# Mutating a nanobody against a fungal A/B barrel protein

The target is a stress-response A/B barrel domain-containing protein from the Leotiomyceta fungi, and the sequence used may be a single domain of it.

Target sequence: MAPIERITMFKIPNEADRDRVLEQYKVLAKTATKDGKPYITTMAFGPTIPDPRNKGFNLAVKMTFASLDDMKYYDTECDAHKALKAVVGPVKEDIVSAYFESLV

The binder is a 118-residue nanobody, numbered sequentially along its chain rather than by an antibody scheme.

Starting nanobody: QVQLVESGGGLVQPGGSLRLSCVASGFIPDVLFNNWFRQAPGKEREFVAGVIVDNSFTYYADSVKGRFTVSRDDAKNTVYLQMNSLKPEDTGVYYCKRVRGGGRPPLWGQGTQVTVSS

Here is the predicted structure of the unmutated complex.
């Protein structure tokens, strides 16, 4: 099974709200488990560095999963992700998300 | 031009129920989130409840958990807010919001008044 790379960007204009979402990502990084074990292979997230090309997307997240099944678990079953959705849902204005197998 | 229209508000006694509807006047592509907000006179607008379209994950403000339920009927382009066990503190104008992808601004309705009073 090839690893799955996932990139997500959020548009959250209120910066205090964005910072609360970033704090929830820190919680997710410590609590996301599958069968009691960490399953997100790598994770990086933070506020975007200002650049007009960001198009107002001011929070970026990168994750790696060992398989597509693990990423699907993240989307539908993971309690840590459900807690994050409840924090980001009220405040986000837009989202872009993509996942892929790396060619290198 | 697509519009969101809220309806179903009214005057109700404490402990009563109302069902709010949010209807889109036409097709809206790439809807990602449907949220309900409310605003009491002299107060900031506050989040009430929402649903993520792709997996129907629902989420609620603490003040309404267990009393309010959000749902959808995609065939009718409608999102509902079932409000049970209403309290005077639930009084306000209720707005629906639909968040779209692709850099488009969110859509808002004009609101429907809910008044909970003896």
């Amino acid at each position: 099974m090839a690893p799955i790379e996932r990139i997500t960007m959020f548009k959250i204009p209120n910066e205090a709200d964005r910072d609360r979402v970033l704090e929830q990502y820190k919680v997710l990084a410590k609590t996301a488990t599958k069968d009691g074990k960490p399953y997100i292979t790598t994770m990086a997230f933070g506020p975007t560095i200002p650049d007009p090309r960001n198009k107002g997307f001011n929070l970026a997240v990168k994750m790696t999963f060992a398989s597509l099944d693990d990423m699907k678990y993240y989307d539908t079953e993971c309690d840590a992700h459900k807690a994050l959705k409840a924090v980001v849902g009220p405040v986000k204005e837009d989202i872009v998300s993509a996942y892929f197998e790396s060619l290198v | 031009q697509v519009q969101l229209v809220e309806s179903g508000g009214g005057l109700v006694q404490p402990g009563g129920s109302l069902r709010l509807s949010c209807v889109a006047s036409g097709f809206i592509p790439d809807v990602l989130f449907n949220n309900w907000f409310r605003q009491a006179p002299g107060k900031e607008r506050e989040f009430v409840a929402g649903v993520i379209v792709d997996n129907s994950f629902t989420y609620y403000a603490d003040s309404v958990k267990g009393r309010f339920t959000v749902s959808r009927d995609d065939a009718k382009n409608t999102v509902y807010l079932q409000m049970n066990s209403l309290k005077p503190e639930d009084t306000g104008v209720y707005y629906c919001k639909r968040v779209r992808g692709g850099g488009r601004p969110p859509l808002w309705g004009q609101g429907t008044q809910v008044t909970v009073s003896s």

The target's site has a helical part (D75, T76, K82, K85, A86, G89), a loop (P90, K92) and a strand running from E93 to S97. At the start, the nanobody's CDR2 lies against the helical part, CDR1 sits near the loop, and CDR3 meets the strand.

All structures and changes in binding described here are computed predictions, not measurements. Each candidate carries one or more nanobody mutations and is compared with the running best, initially the starting design.

## Candidate 1: N55I and F57Y

Together, N55I and F57Y in CDR2 are predicted to destabilize the complex greatly. N55 hydrogen-bonds to the backbone of target D75, which isoleucine's side chain cannot do. F57 packs against target K82 and K85, where tyrosine adds a hydroxyl. The candidate has no reliable pose, so its new contacts are unknown, and either mutation could be responsible.

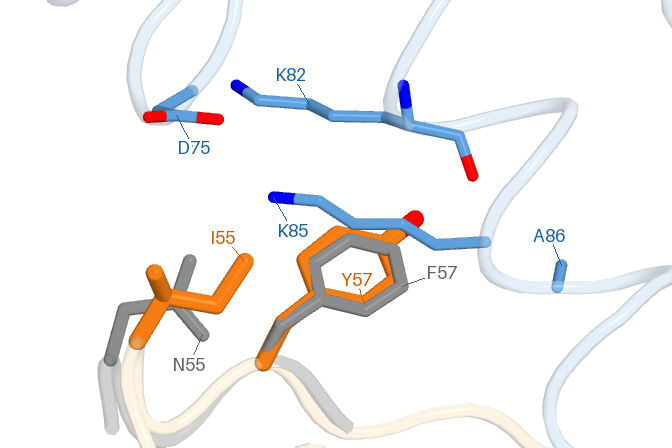
N55I and F57Y overlaid on the earlier pose near target D75, K82 and K85, with old side chains gray, new ones orange and target residues blue. The close-ups each come from a single predicted structure, whose polar contacts are dashed; the discussion ignores those that don't recur across predictions.

## Candidate 2: G101R

G101R in CDR3 is predicted to destabilize the complex. G101 only grazes target D94. Arginine could in principle pair with that acid, but no dependable pose emerges. The loop may need glycine's small size or flexibility here.

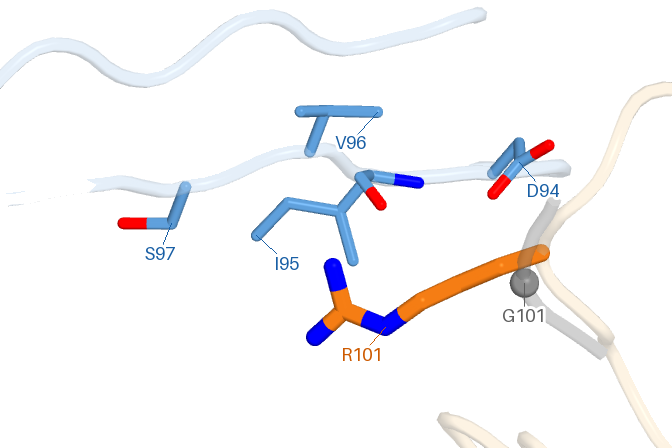
G101R overlaid on the earlier pose beside target D94 to S97.

## Candidate 3: F57W and V99Y

With F57W in CDR2 and V99Y in CDR3, the prediction is a strongly destabilized complex. F57 rests on target K82 and K85, and V99 on target E93. Both replacements are bulkier and may crowd the interface, though the uncertain pose cannot confirm this.

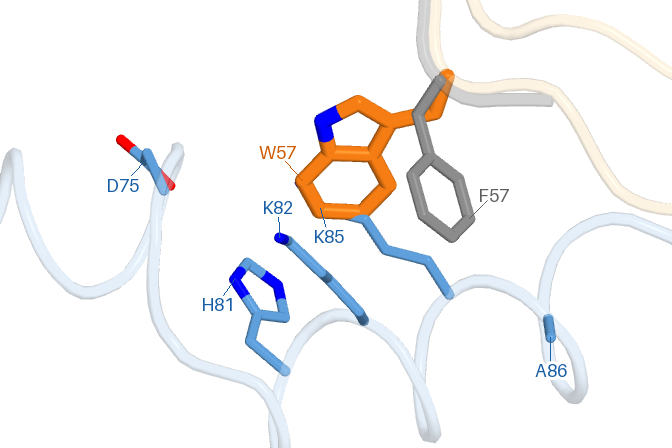
F57W overlaid on the earlier pose near target K82, K85 and A86.

## Candidate 4: F33Y, N35Y, R100Y and G103Y

Introducing F33Y, N35Y, R100Y and G103Y is predicted to destabilize the complex severely. In CDR1, F33 packs on target G89 and K92, while N35 hydrogen-bonds to the backbone of target G89. In CDR3, R100 brushes target E93 and D94, and the G103 backbone bonds to target D94. So many tyrosines may not fit, but no pose is firm enough to locate the problem.

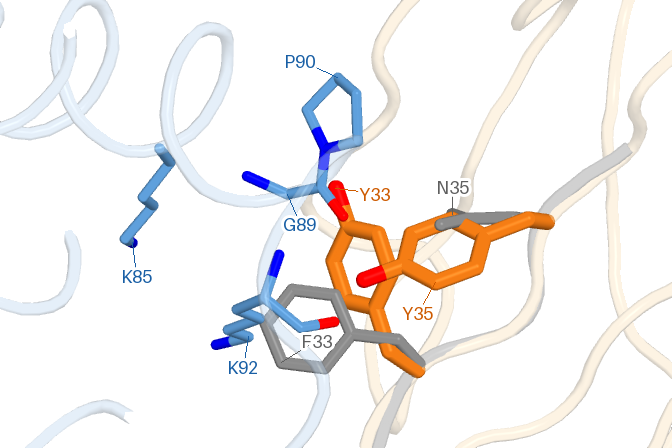
F33Y and N35Y overlaid on the earlier pose near target G89, P90 and K92.

## Candidate 5: F57L, Y59R, G102S and P106Y

A large destabilization is predicted for F57L, Y59R, G102S and P106Y combined. CDR2 loses the F57 ring from target K82 and K85, and the Y59 ring from target A86, G89 and P90. In CDR3, G102 lies at the edge of target D94, and P106 packs on target E93. Arginine seems ill suited to Y59's nonpolar patch, but the pose is unresolved and no single cause stands out.

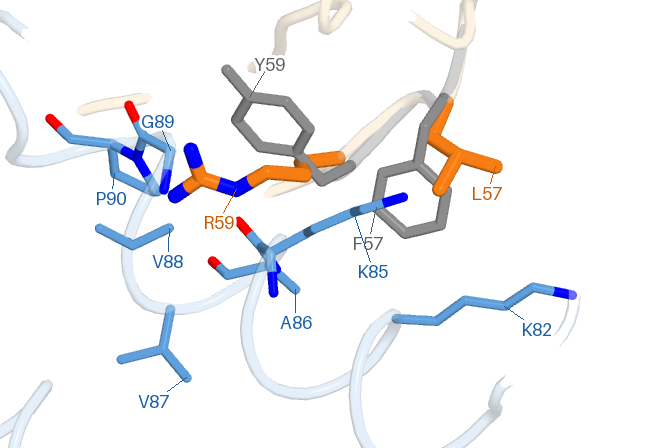
F57L and Y59R overlaid on the earlier pose along target K82, K85, A86 and P90.

## Candidate 6: F33W and K97N

F33W and K97N are predicted to destabilize the complex by a wide margin. Tryptophan enlarges the CDR1 ring that lies on target G89 and K92. Asparagine removes the CDR3 charge that forms a salt bridge with target E93. Either could explain why the candidate finds no convincing pose.

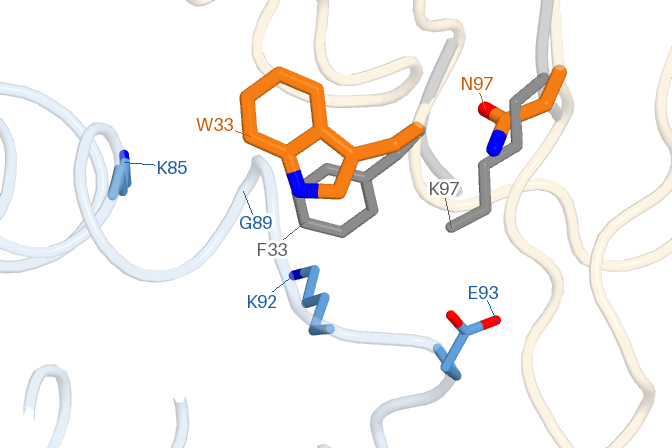
F33W and K97N overlaid on the earlier pose near target G89, K92 and E93.

## Candidate 7: F57W and V99N

Pairing F57W with V99N is also predicted to destabilize the complex greatly, and again the pose is uncertain. Asparagine puts a polar group where V99 packs on target E93. The mutation shared with candidate 3 is the tryptophan facing target K82 and K85, which makes it a suspect, although it is not tested alone.

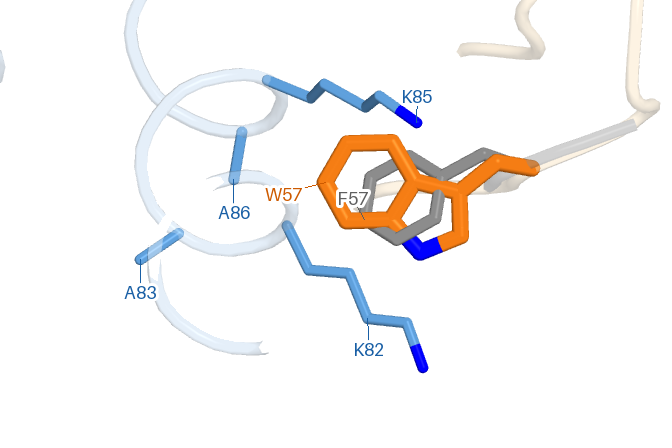
F57W overlaid on the earlier pose near target K82, A83, K85 and A86.

## Candidate 8: Y59L

On its own, Y59L in CDR2 is predicted to destabilize the complex sharply, leaving no trustworthy pose. Y59 covers target A86, G89 and P90, whose small or absent side chains suit a broad, flat ring. Leucine is nonpolar but shorter and branched, so hydrophobicity alone appears insufficient.

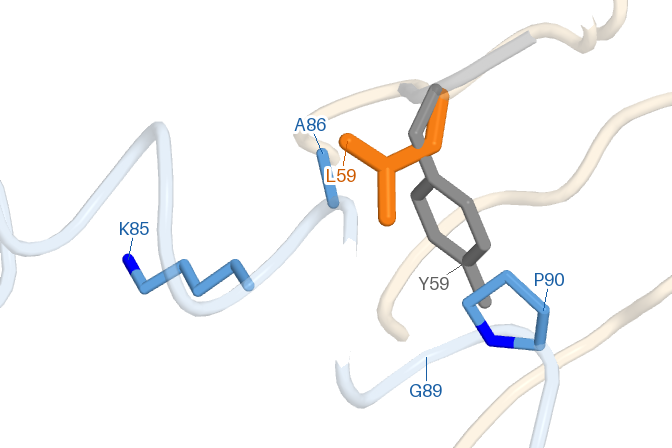
Y59L overlaid on the earlier pose near target A86, G89 and P90.

## Candidate 9: N55R and F57Y

For N55R with F57Y, the model predicts a much destabilized complex, with no settled pose. Arginine replaces the hydrogen bond partner of the target D75 backbone and brings positive charge near target K82 and K85. Repulsion is plausible, but F57Y, which faces those lysines, is also in candidate 1 and could account for both results.

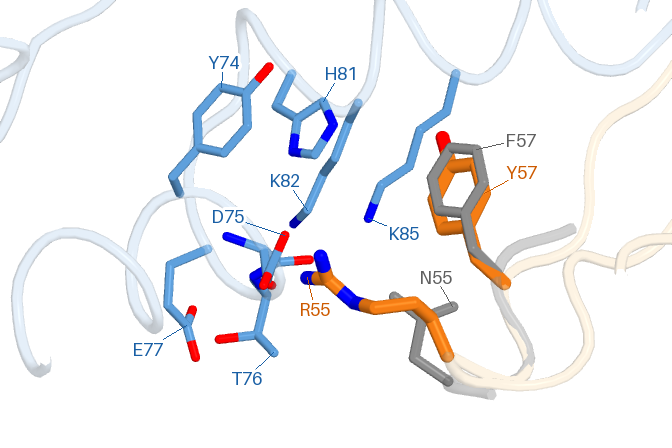
N55R and F57Y overlaid on the earlier pose near target D75, T76, K82 and K85.

## Candidate 10: Y59S

Y59S is predicted to destabilize the complex strongly, and its pose is unreliable. Serine keeps a hydroxyl but cannot span target A86, G89 and P90. Taken with Y59L, this suggests that the ring's size and shape matter.

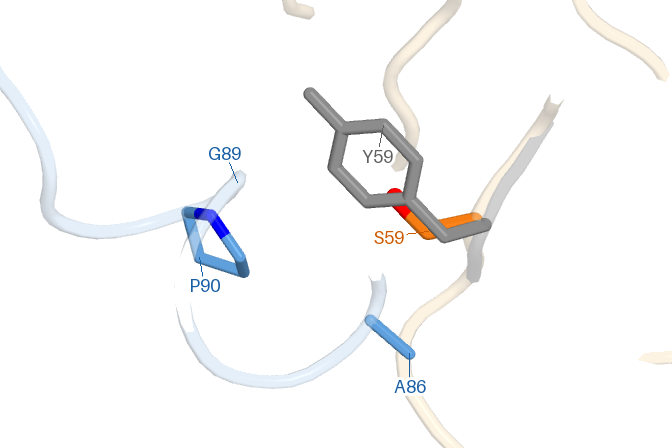
Y59S overlaid on the earlier pose near target A86, G89 and P90.

## Candidate 11: N35F

The single CDR1 mutation N35F brings a large predicted destabilization. Phenylalanine cannot make N35's hydrogen bond to the backbone of target G89, and it needs more room. With no clear pose, the lost bond and the added bulk remain equally possible explanations.

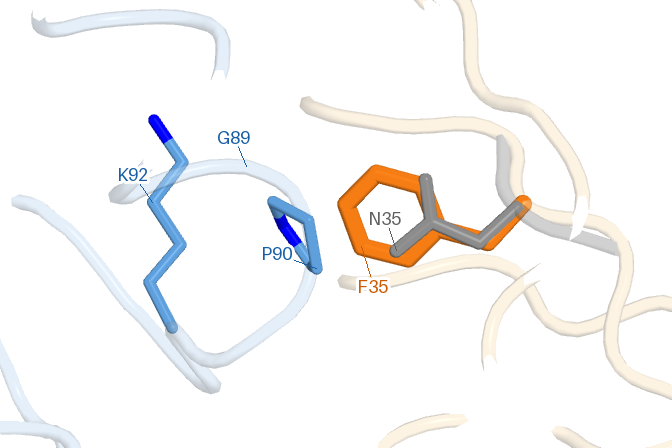
N35F overlaid on the earlier pose near target G89, P90 and K92.

## Candidate 12: F33E and R100L

F33E with R100L is predicted to destabilize the complex greatly. Glutamate gives up F33's aromatic packing on target G89 and K92, though its charge complements the lysine. Leucine removes a positive charge that only skims target E93 and D94. No dependable pose results, and the old contacts do not settle why.

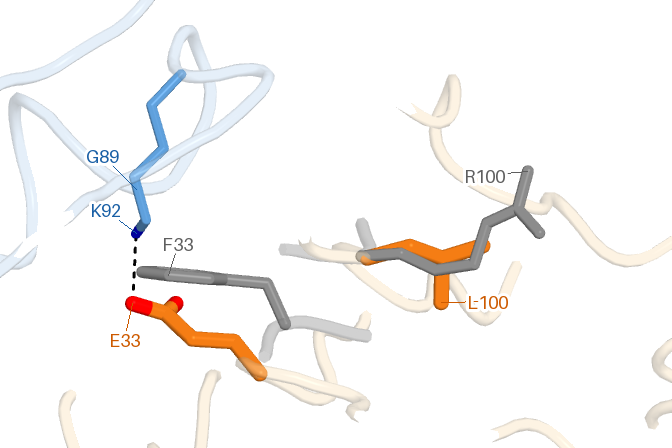
F33E and R100L, shown with target G89 and K92.

## Candidate 13: L32Y

L32Y in CDR1 is predicted to stabilize the complex greatly, and this candidate becomes the running best. L32 makes only glancing contact with target D94 and I95, and Y32 has no steady target contact. The gain appears in CDR3, where the G102 backbone now hydrogen-bonds to target D94 and to the backbone of target I95. Tyrosine may therefore act indirectly, helping to seat CDR3 against the strand.

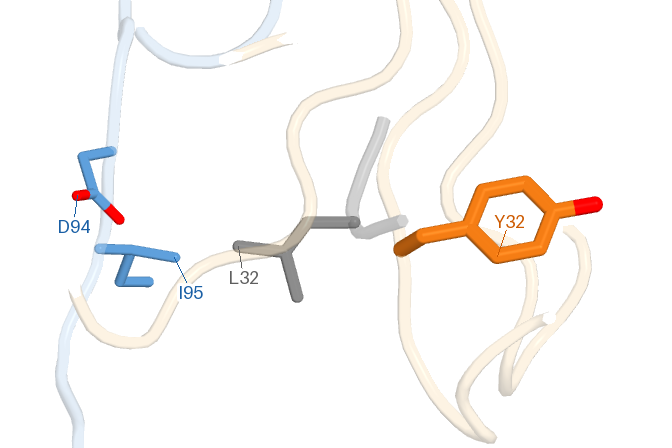
L32Y beside target D94 and I95.

## Candidate 14: F57I, K97E, G103P and R104E

Adding F57I, K97E, G103P and R104E to the new running best is predicted to destabilize the complex severely. Isoleucine removes the ring from target K82 and K85. K97E reverses the charge paired with target E93, and R104E places an acid near target D94. Proline lacks a backbone NH and could disrupt G103's bond to target D94. Any of these might explain the absence of a credible pose.

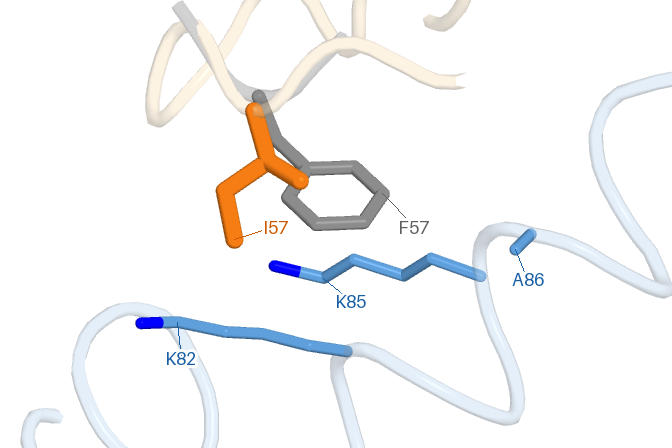
F57I overlaid on the earlier pose near target K82, K85 and A86.

## Candidate 15: G101Y and P106I

The CDR3 pair G101Y and P106I is predicted to destabilize the complex markedly, with no firm pose. G101 is only lightly in contact with target D94 and I95, as is P106 with target E93. Lost contacts therefore explain little. Glycine and proline both shape loops, so an altered CDR3 conformation is a reasonable guess.

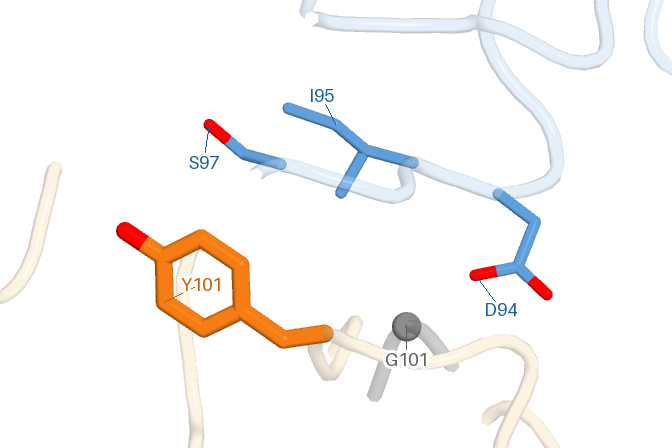
G101Y near target D94, I95 and S97.

## Candidate 16: G102P

A large destabilization is predicted for G102P alone. In the running best, the G102 backbone hydrogen-bonds to target D94 and I95. Proline cannot donate a backbone hydrogen bond and restricts the loop's geometry. It probably breaks this pairing, although the new pose is too uncertain to show it.

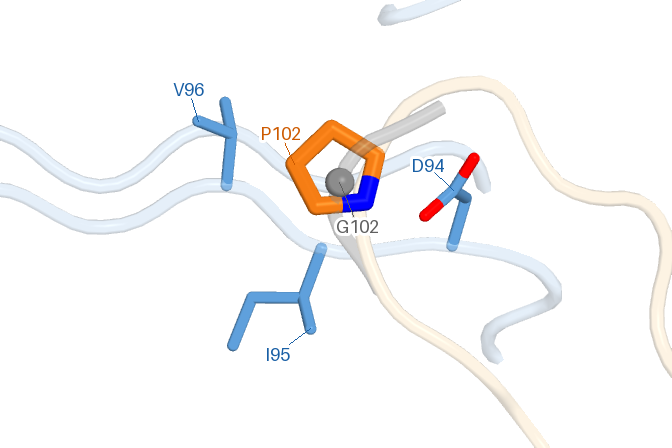
G102P beside target D94, I95 and V96.

## Candidate 17: N55D and V99I

N55D and V99I together are predicted to stabilize the complex, and both carry forward into the running best. In CDR2, N55's bond to the target D75 backbone gives way to a salt bridge between D55 and target K85. In CDR3, I99 keeps valine's packing on target E93, and P106 packs there again. Complementary charge and a modestly larger aliphatic group both make sense, but their contributions cannot be separated.

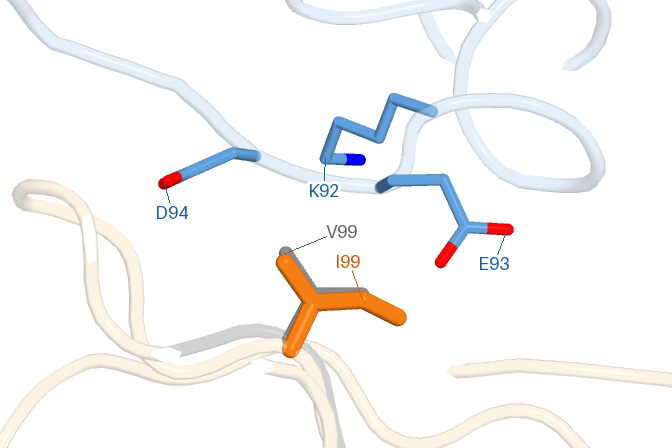
V99I near target K92, E93 and D94.

## Candidate 18: F33E, I52V, D54E and R100L

The combination of F33E, I52V, D54E and R100L is predicted to stabilize the complex and becomes the running best. E33 replaces packing on target K92 with a salt bridge to it. In CDR2, the shorter V52 loses most of its contact with target K85. D54 has no steady contact, whereas E54 packs on target D75 despite their like charges. Neither R100 nor L100 holds a steady target contact.

Elsewhere, Y32 gains packing on target I95, framework F37 on target P90, and D55 on target T76, while Y59 leaves target G89. No mutation can take sole credit. F33E and R100L are the pair from candidate 12, so their effect seems to depend on the surrounding sequence.

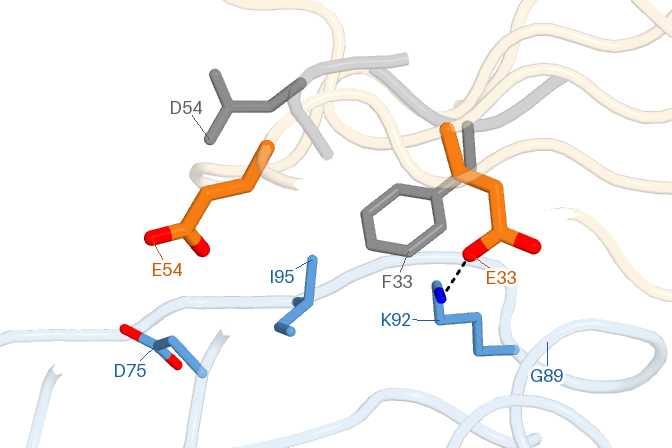
F33E and D54E near target D75, G89, K92 and I95.

## The final design

Candidate 18 is the overall best, carrying L32Y, F33E, I52V, D54E, N55D, V99I and R100L. It is predicted to form a much more stable complex than the starting nanobody, and its interface is modelled with confidence.

Final nanobody: QVQLVESGGGLVQPGGSLRLSCVASGFIPDVYENNWFRQAPGKEREFVAGVVVEDSFTYYADSVKGRFTVSRDDAKNTVYLQMNSLKPEDTGVYYCKRILGGGRPPLWGQGTQVTVSS

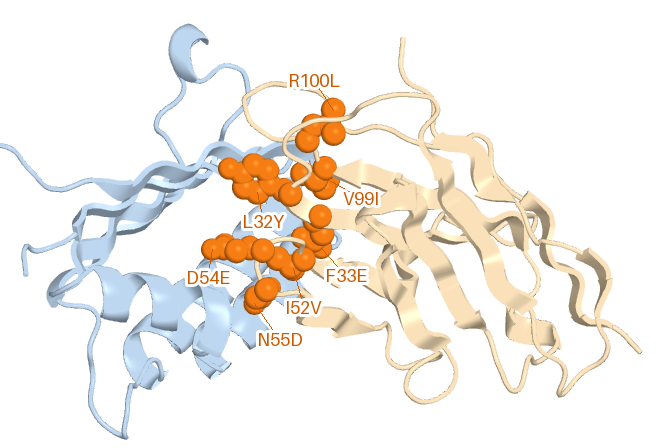
The final complex, with the target pale blue, the nanobody pale orange and side chains that differ from the start as orange spheres.

## What this target wants from a binder

Along the target's strand, the predictions favor backbone hydrogen bonds. Binder G102, G103 and R104 bond through their backbones to target D94, and G102 also pairs with target I95. Tyrosine at binder position 32 appears to support this arrangement and finally packs on target I95. Binder I99 and P106 provide compact packing on target E93, while K97 ends up bonded to the backbone of target K92.

Over the helical part and loop, the predictions favor aromatic rings: binder Y59 on target A86 and P90, F57 on target K82 and K85, and framework F37 and F47 on target P90. Acids at binder positions 55 and 33 complement target K85 and K92, although both arrive with other mutations and E33 appears to depend on context.

The predictions argue most directly against shrinking binder Y59, or putting phenylalanine at 35, arginine at 101 or proline at 102. Every candidate that replaces binder F57 or K97 also fares much worse, but always with other mutations present, so keeping those two is a more tentative preference.